Biochemist: The target is a PqqD family protein from a Bacteroidales bacterium: MTSIFNPDTIFQRQKEVVFTFLDHEIMLLNPQTGQYYSFNKVGAYIWELLAKPTSYNELIVSLQAKFDVEKEKCETDTKKFLTLLLDKHLIEIA

The starting nanobody, numbered sequentially like the target, is: QVQLQESGGGLVQPGGSLRLSCAASGTISSSYEVGWYRQAPGKERELVASIYTFNFLEYAESVEGRFTISRDNVKNTLYLQMNSLKPEDTAMYYCRDNDDESWGQGTQVTVSS

Structural biologist: All structures and effects here are computed, with predicted complexes assessed at the interface rather than measured.

Biochemist: What does Y52Q+L57Y do? In the binder's CDR2, Tyr52 rests on the target's Leu84, and Leu57 forms a backbone hydrogen bond with its Ser38.

Structural biologist: It is predicted to weaken binding. The nanobody no longer docks reliably, so there are no new contacts to interpret, and either substitution could be responsible.

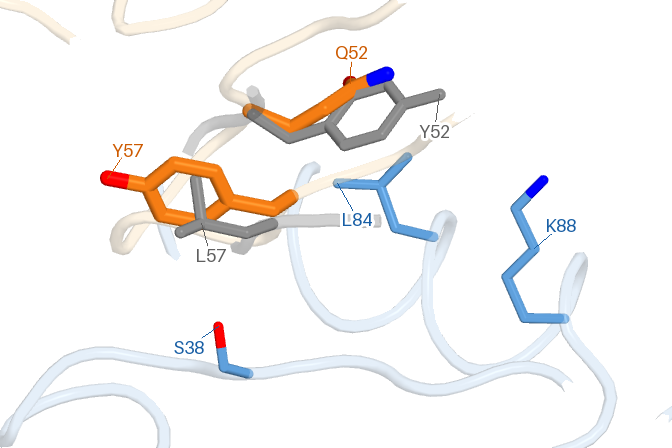
Y52Q+L57Y near the target's Ser38, Leu84 and Lys88, with old side chains gray, new ones orange and target residues blue. The close-ups each come from a single predicted structure, whose polar contacts are dashed; some don't hold up in repeat predictions, and the text doesn't count them.

Biochemist: And L57P+E58D? Beside Leu57, the binder's Glu58 lies against the target's Tyr37 and forms a salt bridge with its Lys88.

Structural biologist: A predicted loss, again with no dependable placement. Proline lacks the amide hydrogen used in strand pairing, and aspartate has less reach than glutamate, so both are plausible causes.

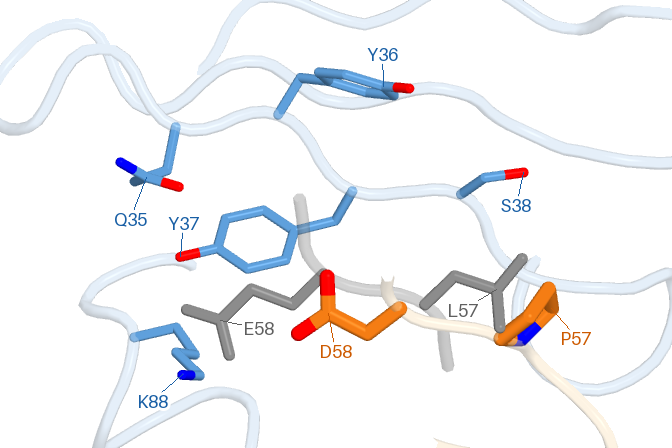
L57P+E58D near the target's Tyr37, Ser38 and Lys88.

Biochemist: What about F54Y+E58Y? It replaces that glutamate and CDR2's Phe54, whose backbone bonds to the target's Asn40 while it contacts Val42, Gly43, Ile46, Asp77 and Phe81.

Structural biologist: Predicted binding is essentially unchanged, so the starting design stays. Tyr54 adds a hydrogen bond to the target's Thr78, while Tyr58 keeps the Tyr37 contact without the salt bridge. The two effects may cancel.

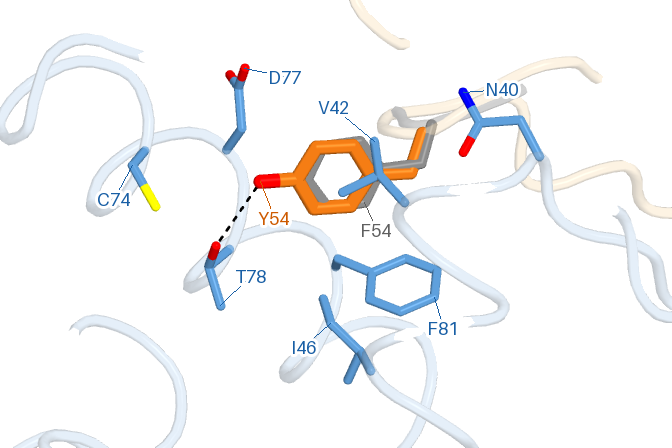
F54Y among the target's Asn40, Val42, Thr78 and Phe81.

Biochemist: How does F56M+N98Y fare? The binder's Phe56 sits among the target's Tyr37, Phe39, Phe81, Leu84, Leu85 and Leu90, while Asn98 in CDR3 has no lasting contact.

Structural biologist: It gives a predicted gain and becomes the running best. Met56 keeps those neighbors except Leu90, and Tyr98 makes no consistent contact. The binder's Tyr52 now hydrogen-bonds to the target's Lys88, and Thr53 reaches its Lys80. Flexible methionine may let the loop settle better, though neither substitution is isolated.

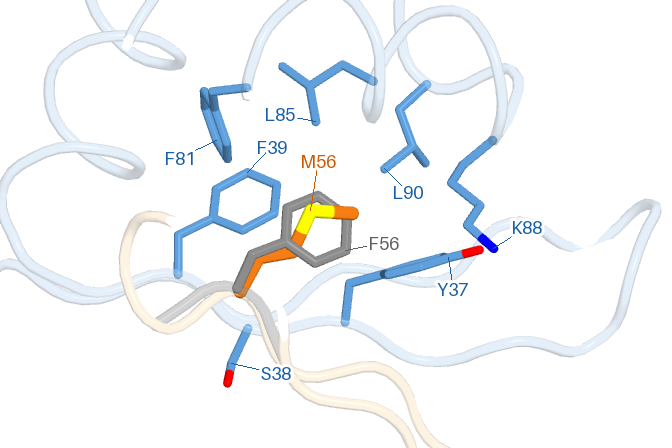
F56M among the target's Tyr37, Phe39, Phe81 and Leu85.

Biochemist: And V34M+T53D? Val34 in CDR1 has no regular target contact, and Thr53 in CDR2 leans on the target's Lys80 and Phe81.

Structural biologist: This pair is predicted to strengthen binding and is carried forward. Met34 has no regular contact either, and Asp53 only grazes the target's Lys80 and Leu84. The binder's Phe54 picks up Lys80 but loses Val42, Ile46 and one bond to Asn40. These contacts don't explain the gain.

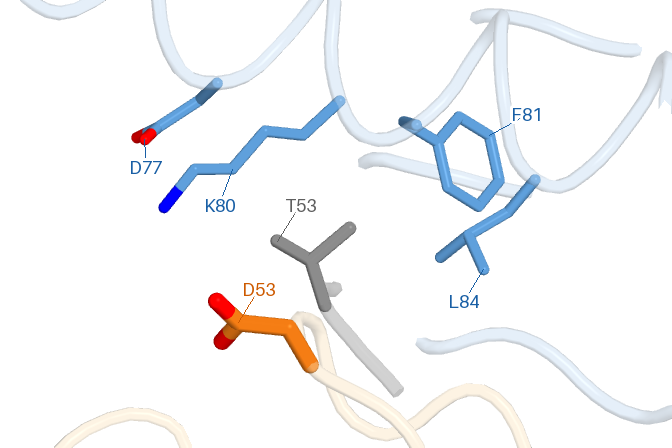
T53D near the target's Lys80, Phe81 and Leu84.

Biochemist: What of F54Y+E58V? The binder's Phe54 now touches the target's Asn40, Asp77, Lys80 and Phe81. Glu58 hydrogen-bonds to Tyr37 and pairs with Lys88.

Structural biologist: The result is a predicted loss. Tyr54 keeps only Asp77 and Phe81, and Val58 meets the target's Gln35 and Tyr37 without the hydrogen bond or salt bridge. Unlike earlier, no bond to Thr78 appears that might compensate.

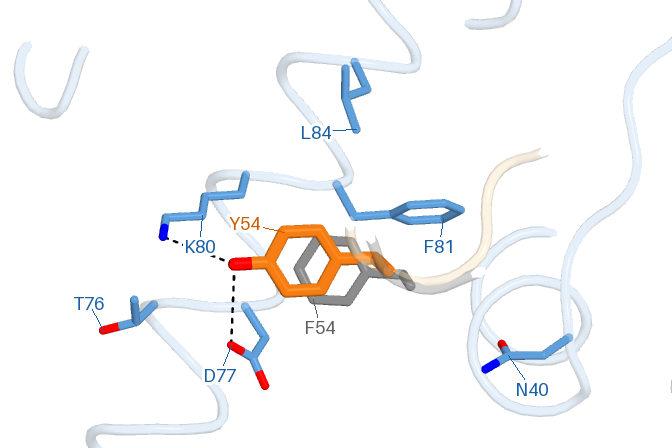
F54Y near the target's Asn40, Asp77, Lys80 and Phe81.

Biochemist: What does D53V do, given that the binder's Asp53 just brushes the target's Lys80 and Leu84?

Structural biologist: It is predicted to strengthen binding, and it joins the running best. Val53 nestles against Asp77, Lys80 and Phe81 on the target's helix, and the binder's Phe54 regains Val42 and its backbone pairing with Asn40. A compact nonpolar group probably suits this surface better than a carboxylate near the target's Asp77.

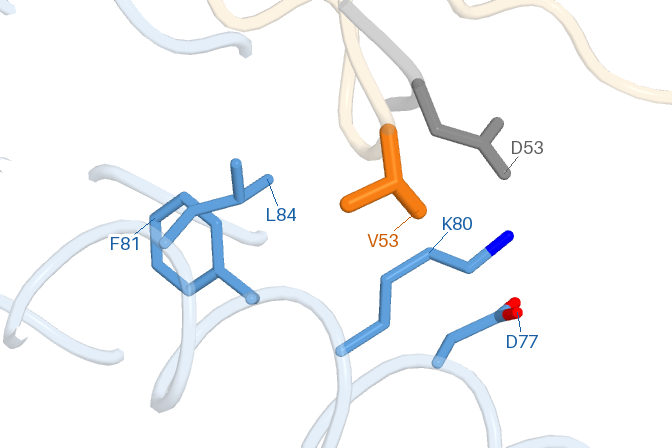
D53V against the target's Asp77, Lys80 and Phe81.

Biochemist: And Y52W+V53Q? That replaces the valine on the helix, along with Tyr52, which touches the target's Leu84 and hydrogen-bonds to its Lys88.

Structural biologist: Binding is predicted to weaken. Trp52 touches both residues but lacks the hydrogen bond. Gln53 bonds to the target's Asp77 and helix backbone, and the binder's Glu33 gains a salt bridge with Lys80. These polar additions may not repay the cost of shedding water and losing the tyrosine hydroxyl.

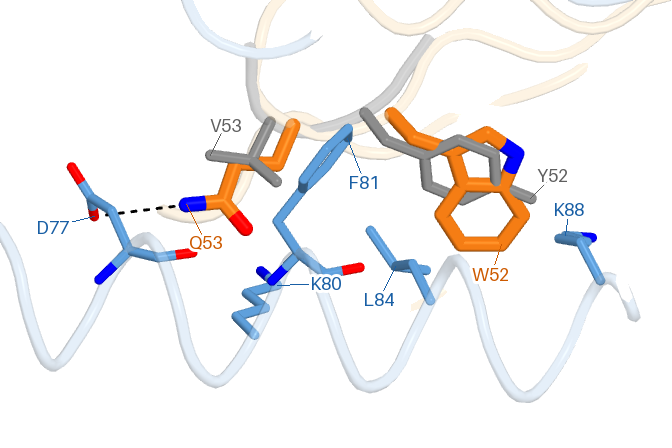
Y52W+V53Q near the target's Asp77, Lys80, Leu84 and Lys88.

Biochemist: How about F54L? The binder's Phe54 bonds through its backbone to the target's Asn40 and contacts Val42, Gly43, Asp77 and Phe81.

Structural biologist: That brings a predicted gain, so Leu54 is kept. It retains Val42, Asp77, Phe81 and one bond to Asn40, while the binder's Leu57 now rests on the target's Ser38. Leucine may fit this hollow more easily than a ring, despite making fewer contacts.

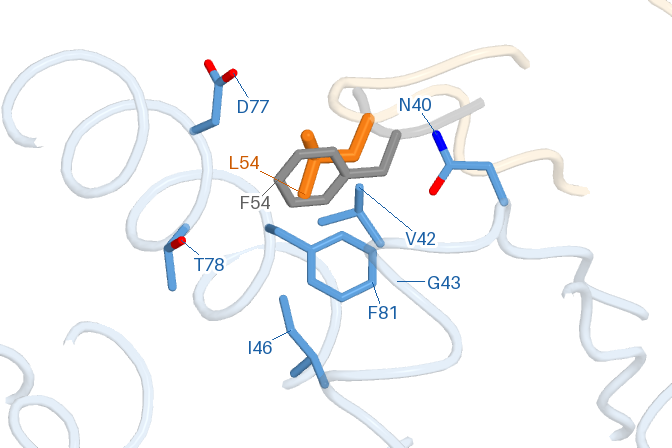
F54L among the target's Asn40, Val42, Asp77 and Phe81.

Biochemist: What happens with E58I+Y59S? The binder's Glu58 engages the target's Tyr37 and Lys88, and Tyr59 pairs backbone to backbone with its Tyr36.

Structural biologist: A large predicted loss. Ser59 keeps the pairing, and Ile58 touches the target's Gln35, Tyr37 and Lys88 but cannot bond to them through its side chain. The binder's Tyr52 also lets go of Lys88, so losing both polar links to that lysine is a likely contributor.

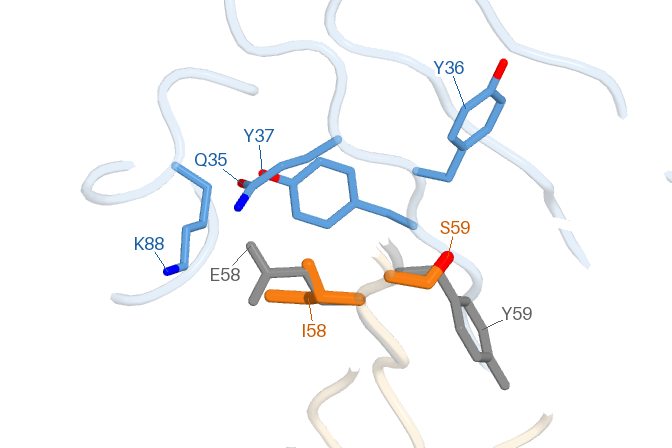
E58I+Y59S near the target's Tyr36, Tyr37 and Lys88.

Biochemist: And L54T+N55G? The binder's Leu54 sits by the target's Val42, Asp77 and Phe81, and both it and Asn55 touch Asn40.

Structural biologist: This variant is predicted to weaken binding sharply. Thr54 shifts to the target's Lys80, Phe81 and Leu84, Gly55 scarcely reaches Ser38, and the binder's Val53 loses its helix contacts. A smaller, polar side chain next to a flexible glycine probably lets the loop slip.

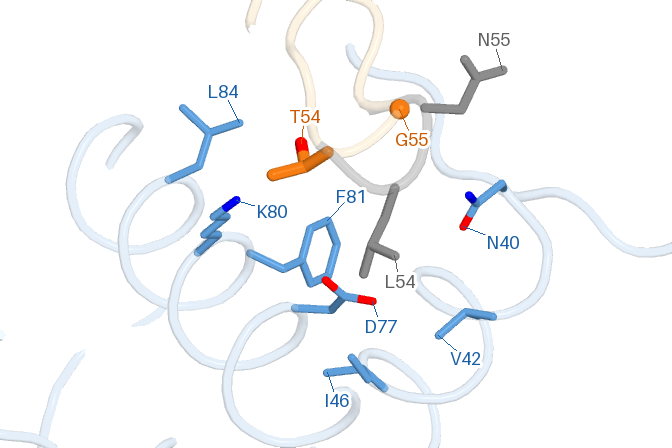
L54T+N55G near the target's Asn40, Val42, Lys80 and Phe81.

Biochemist: What about Y59T, where the binder's Tyr59 pairs with the backbone of the target's Tyr36?

Structural biologist: There is no appreciable predicted change, and the running best stands. Thr59 makes the same backbone bond, which suggests the ring is dispensable here.

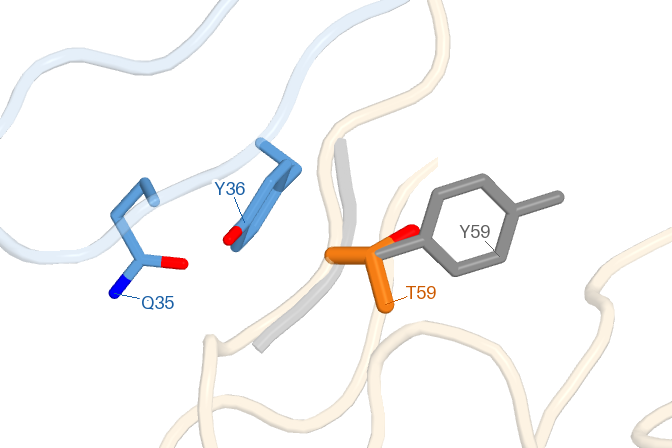
Y59T beside the target's Gln35 and Tyr36.

Biochemist: How does V53P+N55F fare? The binder's Val53 lies on the target's Asp77, Lys80 and Phe81, and Asn55 on its Asn40.

Structural biologist: The predicted loss is large. Phe55 still touches Asn40, but Pro53 leaves those helix contacts and only skims the target's Leu84. Proline may distort the loop, though the phenylalanine could share the blame.

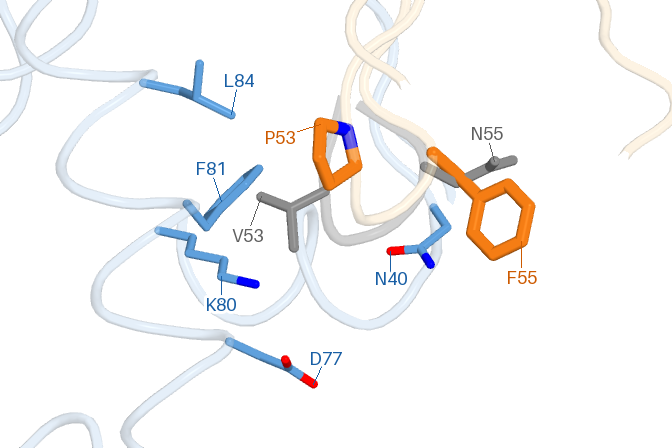
V53P+N55F near the target's Asn40, Lys80, Phe81 and Leu84.

Biochemist: And N55Q, lengthening the binder side chain that rests on the target's Asn40?

Structural biologist: Predicted binding stays about level, so Asn55 remains. Gln55 lightly touches the target's Ser38, Phe39 and Asn40, suggesting that asparagine's particular contact contributes little.

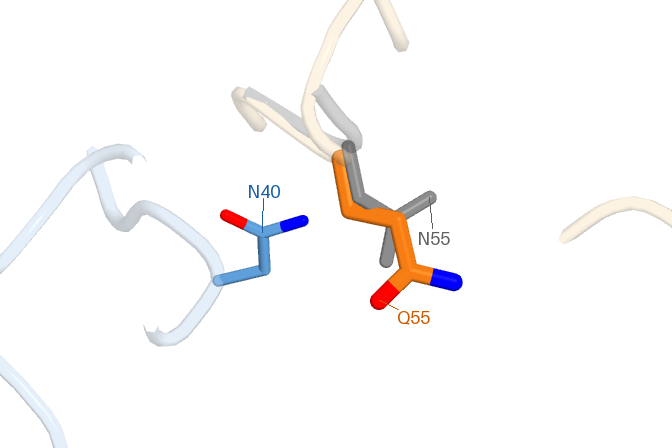
N55Q beside the target's Asn40.

Biochemist: What does E58R do? The binder's Glu58 has its hydrogen bond to the target's Tyr37 and its salt bridge to Lys88.

Structural biologist: It is predicted to weaken binding greatly, and no trustworthy docking emerges. Arginine would put a positive charge beside the target's lysine, probably turning attraction into repulsion.

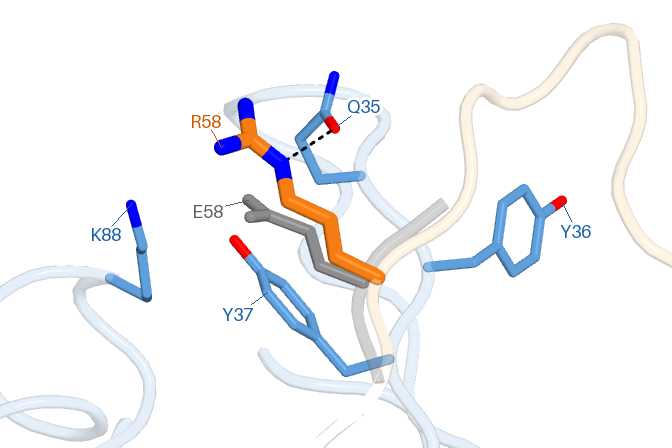
E58R near the target's Tyr37 and Lys88.

Biochemist: And Y52V? The binder's Tyr52 lies across the target's Leu84 and Lys88, hydrogen-bonding to the lysine.

Structural biologist: Here too the predicted loss is large. Val52 keeps only Leu84. Since this substitution comes alone, it suggests that tyrosine's reach and hydroxyl matter for holding Lys88.

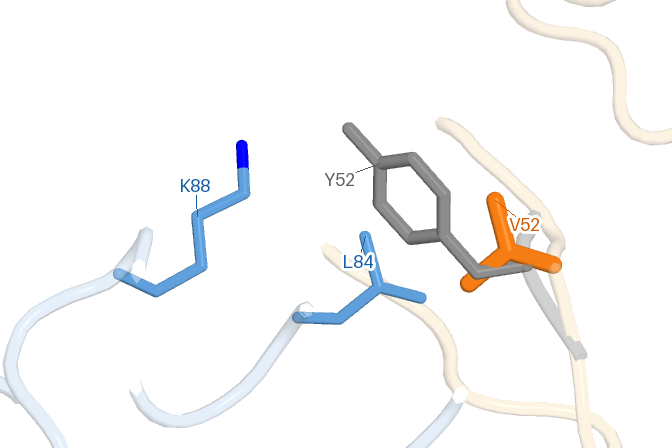
Y52V near the target's Leu84 and Lys88.

Biochemist: What of L57T+E58W? The binder's Leu57 pairs with and rests on the target's Ser38, while Glu58 holds Tyr37 and Lys88.

Structural biologist: Predicted binding weakens substantially, and the complex has no reliable arrangement. Tryptophan removes the charge and may crowd the target's strand, but threonine's share cannot be separated.

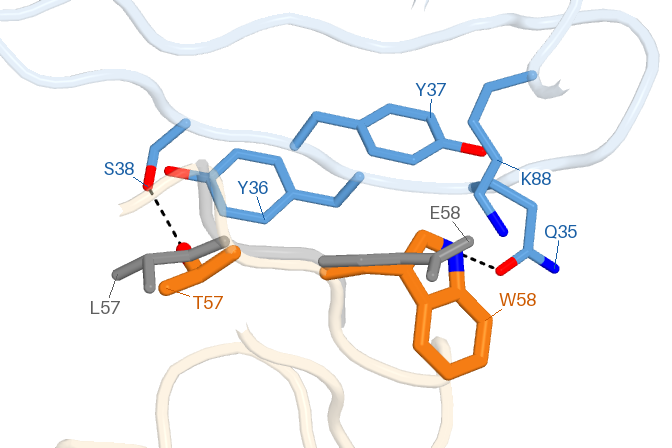
L57T+E58W near the target's Tyr37, Ser38 and Lys88.

Biochemist: And M56A+Y59F? The binder's Met56 contacts the target's Tyr37, Phe39, Phe81, Leu84 and Leu85, and Tyr59 pairs with its Tyr36.

Structural biologist: A predicted gain, making this the running best. Ala56 touches only Phe39 and Phe81, Phe59 keeps the backbone bond, and the binder's Asn55 leaves the target's Asn40. The reduced contacts don't account for the gain, and neither substitution can be credited alone.

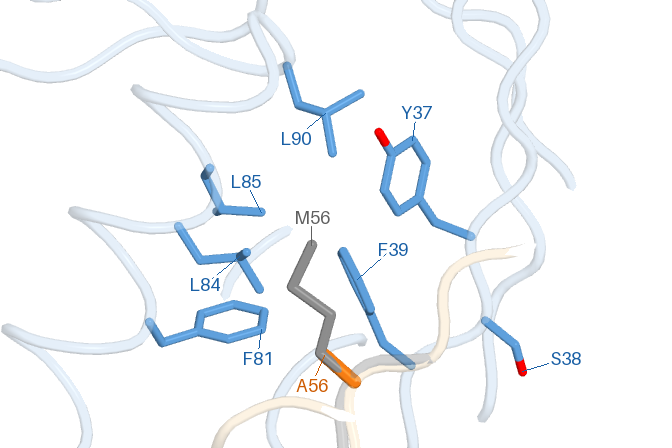
M56A near the target's Phe39, Phe81, Leu84 and Leu85.

Biochemist: Which design is best overall?

Structural biologist: That one, with a large predicted gain over the start and a confidently modelled interface. It carries V34M+T53V+F54L+F56A+Y59F+N98Y: QVQLQESGGGLVQPGGSLRLSCAASGTISSSYEMGWYRQAPGKERELVASIYVLNALEFAESVEGRFTISRDNVKNTLYLQMNSLKPEDTAMYYCRDYDDESWGQGTQVTVSS

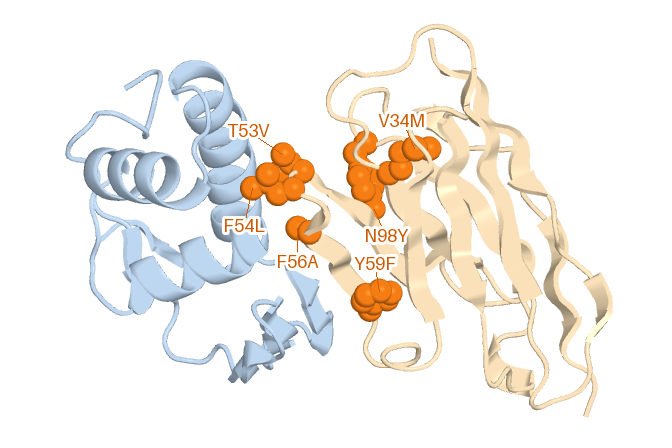
The whole final complex, with the target pale blue, the binder pale orange and side chains that differ from the start as orange spheres.

Biochemist: So what does this target want from a binder?

Structural biologist: The predictions favor a CDR2 that pairs with the target's strand and covers the neighboring helix. Binder positions 57 and 59 supply backbone bonds to the target's Ser38 and Tyr36, with framework Glu61 and Glu64 also touching Tyr36. Leucine is the safest choice at 57, although it is only ever replaced alongside another residue, while 59 accepts a ring or threonine.

They also favor Tyr52 and Glu58 holding the target's Lys88 together, and modest nonpolar side chains, Val53 and Leu54, around its Phe81. Position 56 faces a hydrophobic patch but need not fill it, and 55 tolerates either amide side chain.

They disfavor a positive charge at 58 and a short side chain at 52. With less certainty, because these substitutions come in pairs, they disfavor other replacements for Glu58, proline at 53 or 57, and threonine at 54 beside glycine at 55.